# Antibody Fv design against a Microbacterium PRC-barrel protein

The target was a PRC-barrel domain containing protein from Microbacterium.

Target sequence: MNARTGAATAPSLVALGMDRWRVLDGAGVVIGVVDALLRPEGTCYRARRYRWSSRSFVDVGEFWRRDDAVAVLRRG

Starting Fv, numbered sequentially along each chain: VH: EVQLVQSGAEVKKPGSSVKVSCKASGGTISDHLISWVRQAPGQGLEWMGGIIPVLGIINYAQKFQGRVTITADESTSTAYMELSSLRSEDTAVYYCARESLVTDTAPIWGQGTLVTVSS VL: NFMLTQPHSVSESPGKTVTISCTRSSGSIDSSHVYWYQQRPGSAPTTVIYRNNKRASGVPDRFSGSIDSSSNSASLTISGLKTEDEADYYCQSHEPSTNVSVFGGGTKLTVL

The predicted pose of the binder on its target:
């Protein structure tokens, strides 16, 4: 028997082509975007949080692993 | 440099629908807010709704809820607004506007599309 | 939902300064950004001020925007008025929780 939460049934990512993802929280609400960026050292993943009050992206950082970029957006 | 080019004027009968396009020539719409605003003759600006394609966020003014559909085609950099069940009071110029969510730049406006609803 | 209230018209002489107010009826003016648009007769609107106080590209520095939290309002100030400033001016803001946008009723500026 799996001890999964109901949040595991909601998609956490929606692909927007090959190098961009819409990130959802556990309730299925869109919270930001992750982009794959080509750097001299390799591909990194930029996390951008959407701010409803300013209607703009806030750059949260770049990560070597996509899962880390997603995790930072979901933690708030 | 980037221009919003809207589809041409239309004359419609009551009860029909109209679909207005807004193409971001020389740019994109994915990381942008696209807003639809109308102006009846001699009247002020009235917000109808908006879309943020990269986020999948779509919002409508309550007045138009159920009659308006806003969509985007990112591959052609074109947003659409469809208004159904047209009435004579829907006669207006329909504008689109685009604001970047990424760069610190002002919103830009399309040239407007006159929609005339008459029997 | 909230309303943005603007004076219906204002007038002033060339070279003088005019201020157009934009008062929010409920919720805080500080909860989101205020935008100002200029519309000349027969033309599409253009952005003058965005995000409270930033001038759009090509807008002269005699145009400025400000926020007054105590009166729950925004203002567009135009100094050194020129006859080409004669237009309708609209403010706009939104409700963050619903993402609904609201325009003010518009102000006709006459330069005499």
């Amino acid at each position: 028997m799996n001890a999964r939460t109901g949040a595991a049934t909601a998609p956490s990512l929606v692909a927007l082509g090959m190098d961009r993802w819409r990130v959802l929280d556990g309730a299925g609400v869109v919270i930001g975007v992750v982009d794959a960026l080509l750097r001299p050292e390799g591909t990194c993943y930029r996390a951008r949080r959407y701010r409803w009050s300013s209607r703009s992206f806030v750059d949260v950082g770049e990560f070597w692993r996509r899962d880390d970029a997603v995790a930072v957006l979901r933690r708030g | 440099e980037v221009q919003l080019v809207q589809s041409g004027a239309e004359v419609k009968k009551p009860g029909s629908s109209v679909k207005v396009s807004c193409k971001a020539s020389g740019g994109t719409i994915s990381d942008h807010l696209i807003s639809w605003v109308r102006q009846a003759p001699g009247q002020g600006l009235e917000w109808m709704g908006g879309i943020i394609p990269v986020l999948g966020i779509i919002n409508y003014a309550q007045k138009f809820q159920g009659r308006v559909t806003i969509t985007a085609d990112e591959s052609t950099s074109t947003a659409y607004m469809e208004l159904s069940s047209l009435r004579s009071e829907d006669t207006a110029v329909y504008y689109c506007a685009r604001e970047s969510l990424v760069t610190d730049t002002a919103p830009i406006w399309g040239q407007g599309t006159l929609v005339t609803v008459s029997s | 939902n909230f309303m943005l209230t603007q004076p219906h018209s204002v007038s002033e002489s060339p070279g003088k300064t005019v201020t157009i107010s934009c008062t929010r009826s409920s919720g805080s003016i500080d909860s989101s950004h205020v935008y100002w648009y200029q519309q000349r007769p027969g033309s599409a609107p253009t952005t003058v001020i965005y995000r409270n106080n930033k001038r759009a590209s090509g807008v002269p520095d005699r145009f400025s925007g400000s926020i007054d939290s105590s009166s729950n309002s925004a203002s567009l100030t135009i100094s050194g008025l020129k006859t080409e400033d004669e237009a309708d001016y609209y403010c706009q803001s939104h409700e963050p929780s619903t993402n609904v946008s609201v325009f003010g009723g518009g102000t006709k500026l006459t330069v005499l």

However plausible, the structures and binding effects described here were predicted, not measured.

## 1. Light S31->H

Light S31->H, in CDR-L1, was predicted to be harmless but no improvement, so the starting design remained the running best. Serine and histidine alike only grazed target S53. Light N99 picked up a contact with target R55, but the larger ring at this peripheral position apparently found little to engage.

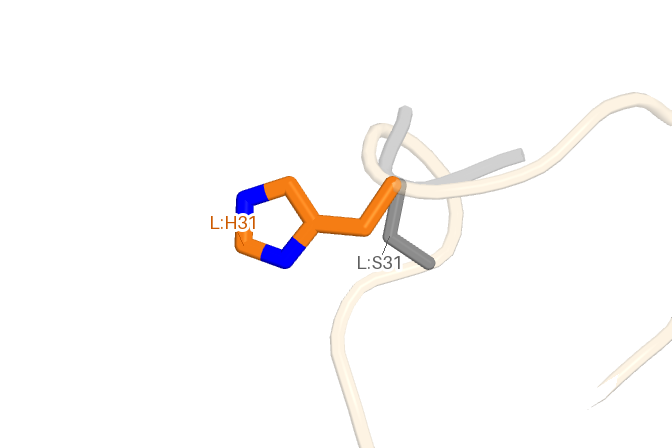
Light S31->H, with the old side chain gray and the new one orange; target residues, blue in close-ups, are too distant to appear here. Here and below, any dashes link polar atoms that lie close in one sampled model; the text follows the consensus of the predictions, so the two can differ.

## 2. Heavy V102->T + light D30->S

The candidate with heavy V102->T + light D30->S ranked higher and became the running best. In CDR-H3, threonine kept valine's branched shape and its contact with target F57 while adding a hydroxyl. Light position 30, in CDR-L1, had no stable target partner before or after. Heavy V54 gained contact with target R20, while heavy D31 lost target F57 and heavy L101 lost target Y50. These shifts did not clearly explain the gain, and neither substitution could be credited alone.

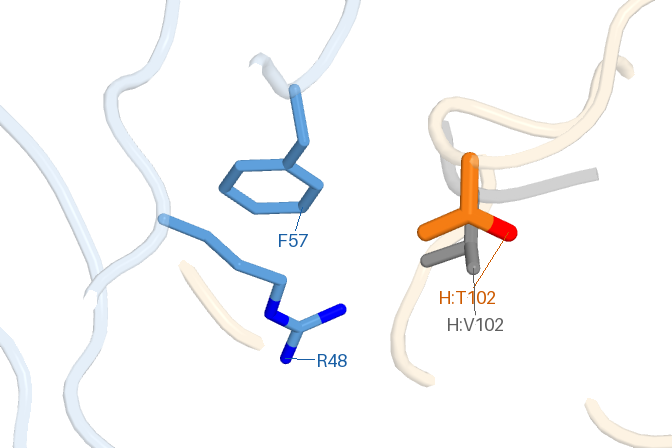
Heavy V102->T beside target R48 and F57.

## 3. Heavy I52->E + heavy L101->V

With heavy I52->E + heavy L101->V, the Fv was far less likely to bind, by the model, and both were dropped. Heavy I52 in CDR-H2 had rested against target Y50. Heavy L101 in CDR-H3 had lain against target R55 and F57, its backbone hydrogen-bonded to that of F57. The candidate could not be placed reliably on the target. A charge beside the aromatic ring, a shorter side chain at 101, or both may have been responsible.

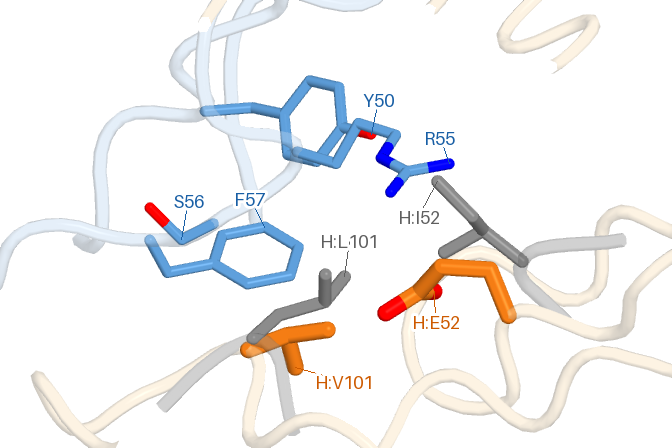
Heavy I52->E + heavy L101->V with target Y50, R55, S56 and F57.

## 4. Light R51->S

Light R51->S ranked lower than the running best and was not kept. This CDR-L2 arginine had donated a hydrogen bond to the backbone of target S54. Serine made no lasting contact, probably because it was too short to span the gap.

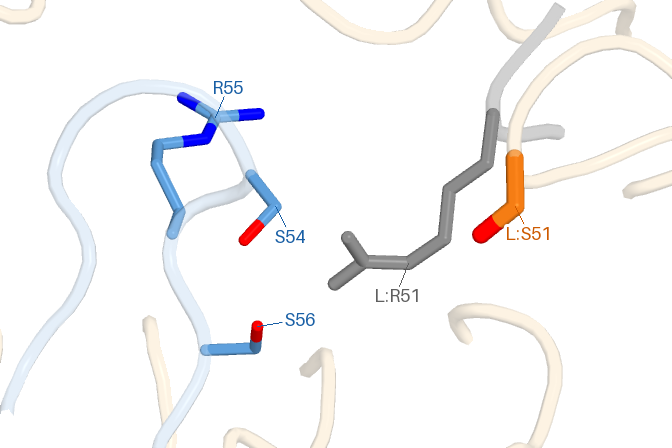
Light R51->S near target S54, R55 and S56.

## 5. Heavy L55->H

Heavy L55->H was predicted to be very harmful and was discarded. The CDR-H2 leucine had nestled among target V30, Y50 and F57, with a backbone hydrogen bond to target R22. No dependable binding arrangement emerged with histidine, whose flat, polar ring presumably suited this hydrophobic patch poorly.

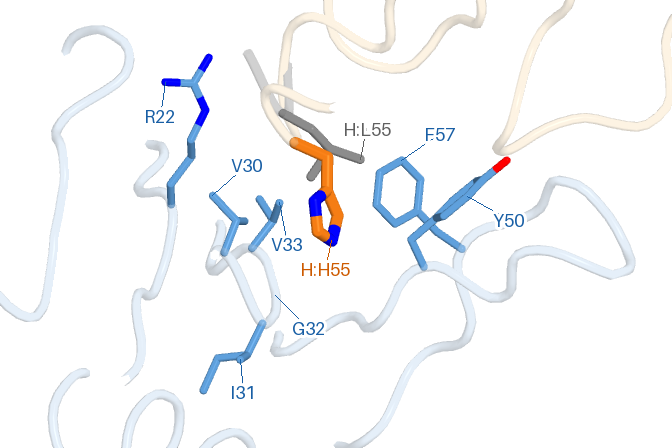
Heavy L55->H among target R22, V30, V33, Y50 and F57.

## 6. Heavy D31->Q + light H94->L

Heavy D31->Q + light H94->L was expected to give a weaker binder, so the running best stood. In CDR-H1, aspartate's salt bridges to target R20 and R48 gave way to glutamine's simple contact with R20 and hydrogen bond to R48. In CDR-L3, histidine had hydrogen-bonded to the backbone of target S53 and touched target R55, whereas leucine leaned on target W52. Several other heavy-chain contacts also shifted. Losing charge pairing and hydrogen bonds was a plausible cost, though it could not be assigned to either substitution.

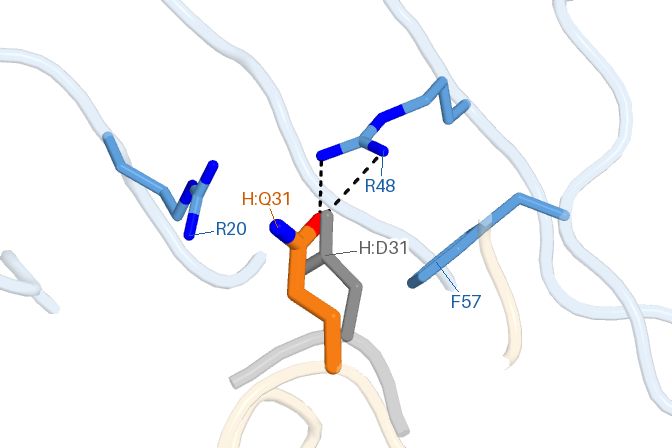
Heavy D31->Q with target R20, R48 and F57.

## 7. Heavy V54->I

Heavy V54->I was predicted to be helpful and was carried into the running best. This CDR-H2 position kept its backbone hydrogen bond to target R22 and its contacts with target V33 and F57, but no longer touched target R20. That arginine switched its salt bridge from heavy D31 to the framework residue heavy E74, and light N99 met target R55. Isoleucine's extra carbon may have filled the hydrophobic space better while preserving valine's branching.

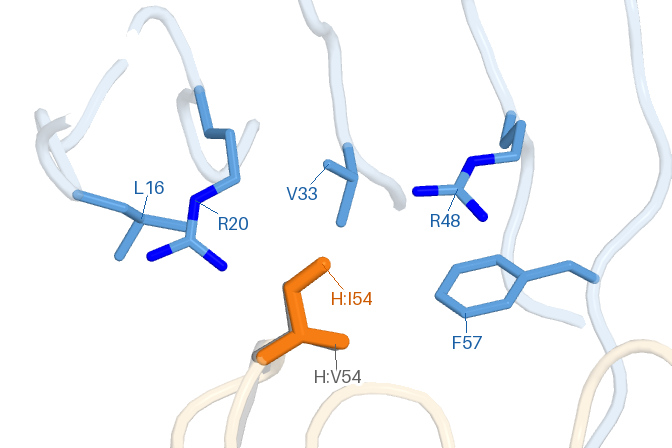
Heavy V54->I among target L16, R20, V33, R48 and F57.

## 8. Heavy L55->I + heavy L101->F

The pair heavy L55->I + heavy L101->F ranked far lower and was set aside. Both leucines had touched target F57, one from CDR-H2 and the other from CDR-H3, and without them the modelled complex was too uncertain to read. Both replacements were hydrophobic, which suggested that shape mattered at one or both sites: isoleucine branches closer to the backbone, and phenylalanine is bulkier.

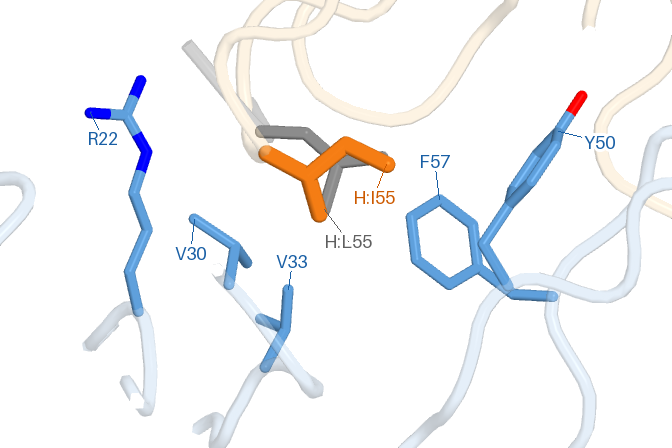
Heavy L55->I with target R22, V30, V33, Y50 and F57.

## 9. Heavy S30->G + heavy I57->D

By the model, heavy S30->G + heavy I57->D made binding less likely, and neither was retained. The CDR-H1 serine had only brushed target R20, and glycine made no consistent contact. The CDR-H2 isoleucine had covered target V30, Y50 and W52, of which aspartate reached only W52. Light P96 gained a backbone hydrogen bond with target S53, while light N99 lost target R55. Reduced hydrophobic coverage seemed the likelier cause, although glycine could also have loosened its loop.

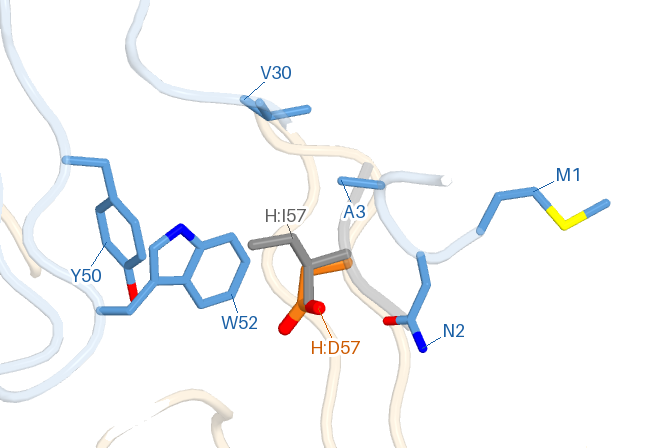
Heavy I57->D near target V30, Y50, W52 and the target's N-terminal residues.

## 10. Heavy D104->T

The heavy D104->T candidate was expected to be a stronger binder and took over as the running best. Neither residue at this CDR-H3 position was in sustained contact with the target. Elsewhere, heavy I54 gained contact with target R20, while light P96 and N99 lost theirs with target S53 and R55, respectively. The contacts offered no clear explanation, leaving an indirect effect on the loop as one possibility.

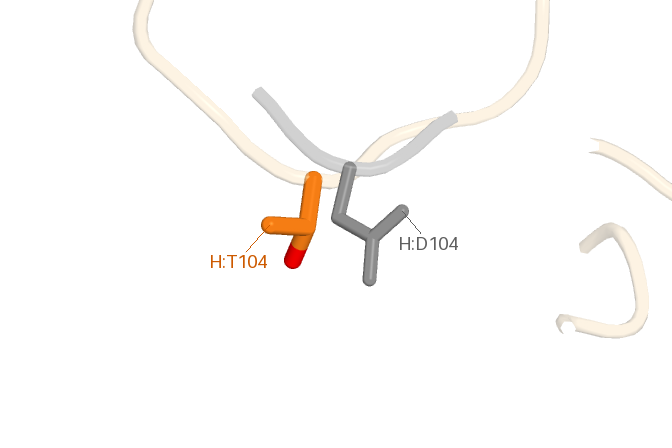
Heavy D104->T, with no target residue near enough to draw.

## 11. Heavy L101->F + heavy T102->V

Together, heavy L101->F + heavy T102->V were predicted to be strongly harmful, and the running best was unchanged. Both CDR-H3 residues had contacted target F57, and the candidate yielded no trustworthy bound structure. Valine at heavy 102 had been compatible with the starting interface, so suspicion fell on the bulky phenylalanine, also present in candidate 8. It was not tested alone, however.

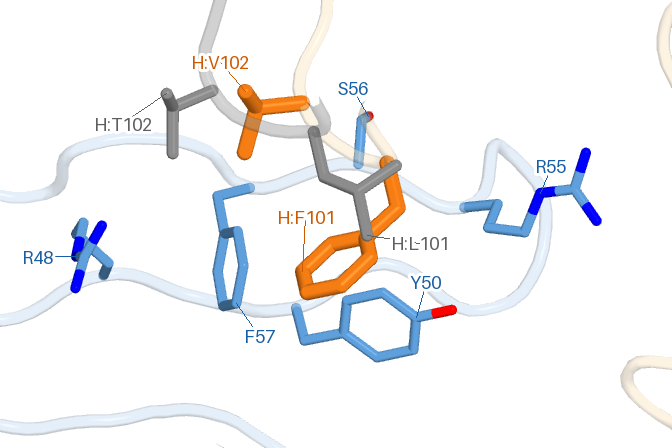
Heavy L101->F + heavy T102->V laid onto the earlier design's pose, with target R48, Y50, R55, S56 and F57.

## 12. Heavy I57->W + heavy T102->E

Heavy I57->W + heavy T102->E ranked lower and was not adopted. Tryptophan touched target M1 and W52 but gave up isoleucine's contacts with target V30 and Y50. Glutamate traded threonine's contact with target F57 for a salt bridge to target R48, and heavy D31 also lost touch with F57. The new charge pair apparently did not make up for the reduced coverage of the hydrophobic patch, though the two effects could not be separated.

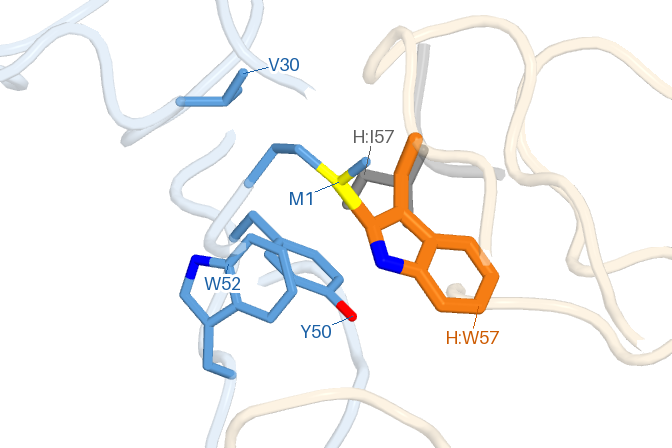
Heavy I57->W with target M1, V30, Y50 and W52.

## 13. Heavy T104->N

Heavy T104->N left the Fv much less likely to bind, by the model, so threonine stayed. Asparagine likewise had no regular target partner. Light H94, P96 and N99 actually gained contacts around target S53 and R55, so the contacts did not account for the drop. Since asparagine is also neutral, charge removal alone was unlikely to explain threonine's advantage over aspartate. Its branching next to the backbone may have suited CDR-H3 better.

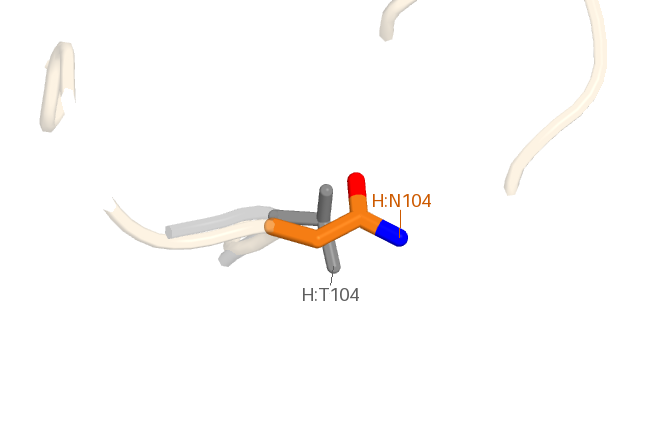
Heavy T104->N, with no target residue within drawing distance.

## 14. Light R51->Q

A much weaker binder was expected from light R51->Q, which was rejected. Arginine had hydrogen-bonded to the backbone of target S54 and R55, whereas glutamine held no persistent contact. New CDR-L3 contacts with target W52 and S53 did not appear to compensate. Taken with the serine result, this suggested that polarity was not enough and that arginine's reach or charge mattered.

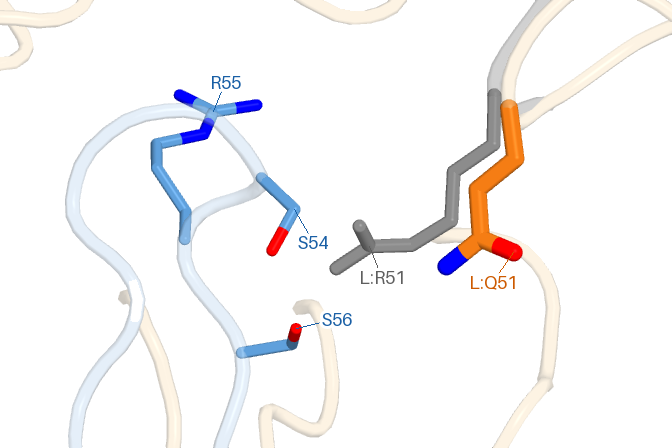
Light R51->Q near target S54, R55 and S56.

## 15. Heavy L55->F

Heavy L55->F ranked far lower, and leucine was retained. Phenylalanine preserved the backbone hydrogen bond to target R22 and the contacts with target V30, Y50 and F57, and added target V33. Light Y35 and N99 also engaged target R55, but heavy I57 lost target Y50. These changes did not readily explain so large a fall. As with histidine, a rigid ring may have fitted poorly where leucine sat comfortably.

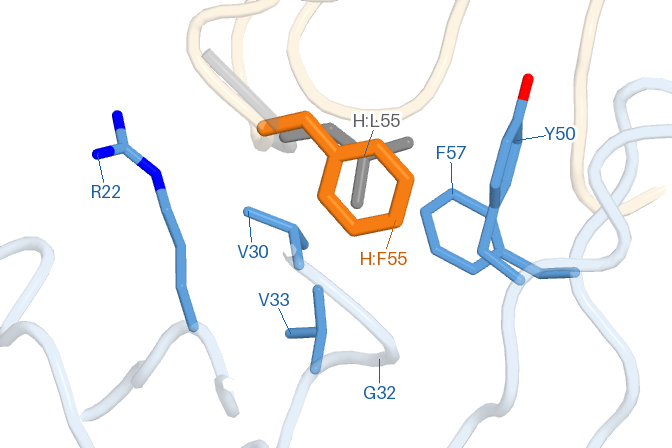
Heavy L55->F among target R22, V30, V33, Y50 and F57.

## 16. Heavy L101->P + light S31->D

Heavy L101->P + light S31->D was predicted to be highly harmful and was not carried forward. Proline kept the backbone hydrogen bond and side-chain contact with target F57 but lost target R55. Light D31, like serine, merely skimmed target S53. Despite some gains elsewhere, heavy I57 came away from target V30 and Y50, and heavy T102 from target F57. Proline's short, constrained ring may have altered how the heavy loops sat, though the added light-chain charge could have contributed.

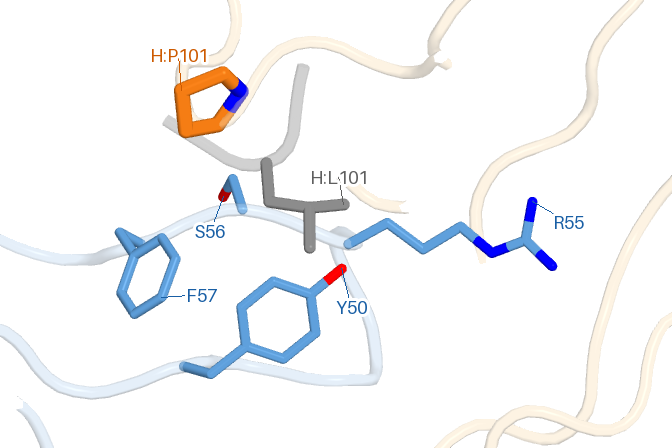
Heavy L101->P with target Y50, R55, S56 and F57.

## Final design and what the target wanted

Candidate 10 was the overall best, carrying heavy V54->I + heavy V102->T + heavy D104->T + light D30->S. It ranked far higher than the start, and its interface was predicted with confidence.

Final Fv: VH: EVQLVQSGAEVKKPGSSVKVSCKASGGTISDHLISWVRQAPGQGLEWMGGIIPILGIINYAQKFQGRVTITADESTSTAYMELSSLRSEDTAVYYCARESLTTTTAPIWGQGTLVTVSS VL: NFMLTQPHSVSESPGKTVTISCTRSSGSISSSHVYWYQQRPGSAPTTVIYRNNKRASGVPDRFSGSIDSSSNSASLTISGLKTEDEADYYCQSHEPSTNVSVFGGGTKLTVL

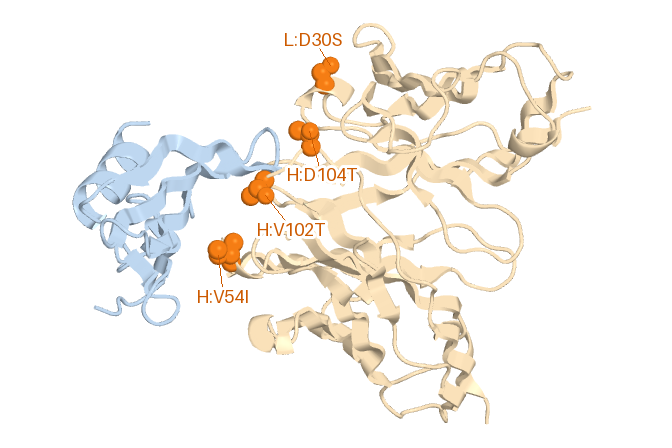
The whole final complex, with the target pale blue, the binder pale orange and the side chains that differ from the start as orange spheres.

The predictions favored closely fitting aliphatic side chains over the patch formed by target V30, V33, Y50, W52 and F57: isoleucine at heavy 52, 54 and 57, and leucine at heavy 55 and 101. Backbone hydrogen bonds tied heavy 54 and 55 to target R22, and heavy 101 to target F57. The evidence was clearest at heavy 54 and 55, since the others were changed only in pairs.

Around that patch, the favored design offered polar partners. Light R51 reached the backbone of target S54 and R55, and light H94 hydrogen-bonded to R55. Acidic heavy D31, E74 and E99 paired with target R48, R20 and R55, respectively. Threonine was preferred at heavy 104 despite lacking a stable target contact, while heavy T102 and light S30 were supported only as a pair.

The predictions argued against putting rings, charges or shorter side chains in the aliphatic core, and against replacing light R51 with a smaller neutral residue. Added contacts alone did not signal a better design, and the predicted gains came from modest substitutions that preserved the core.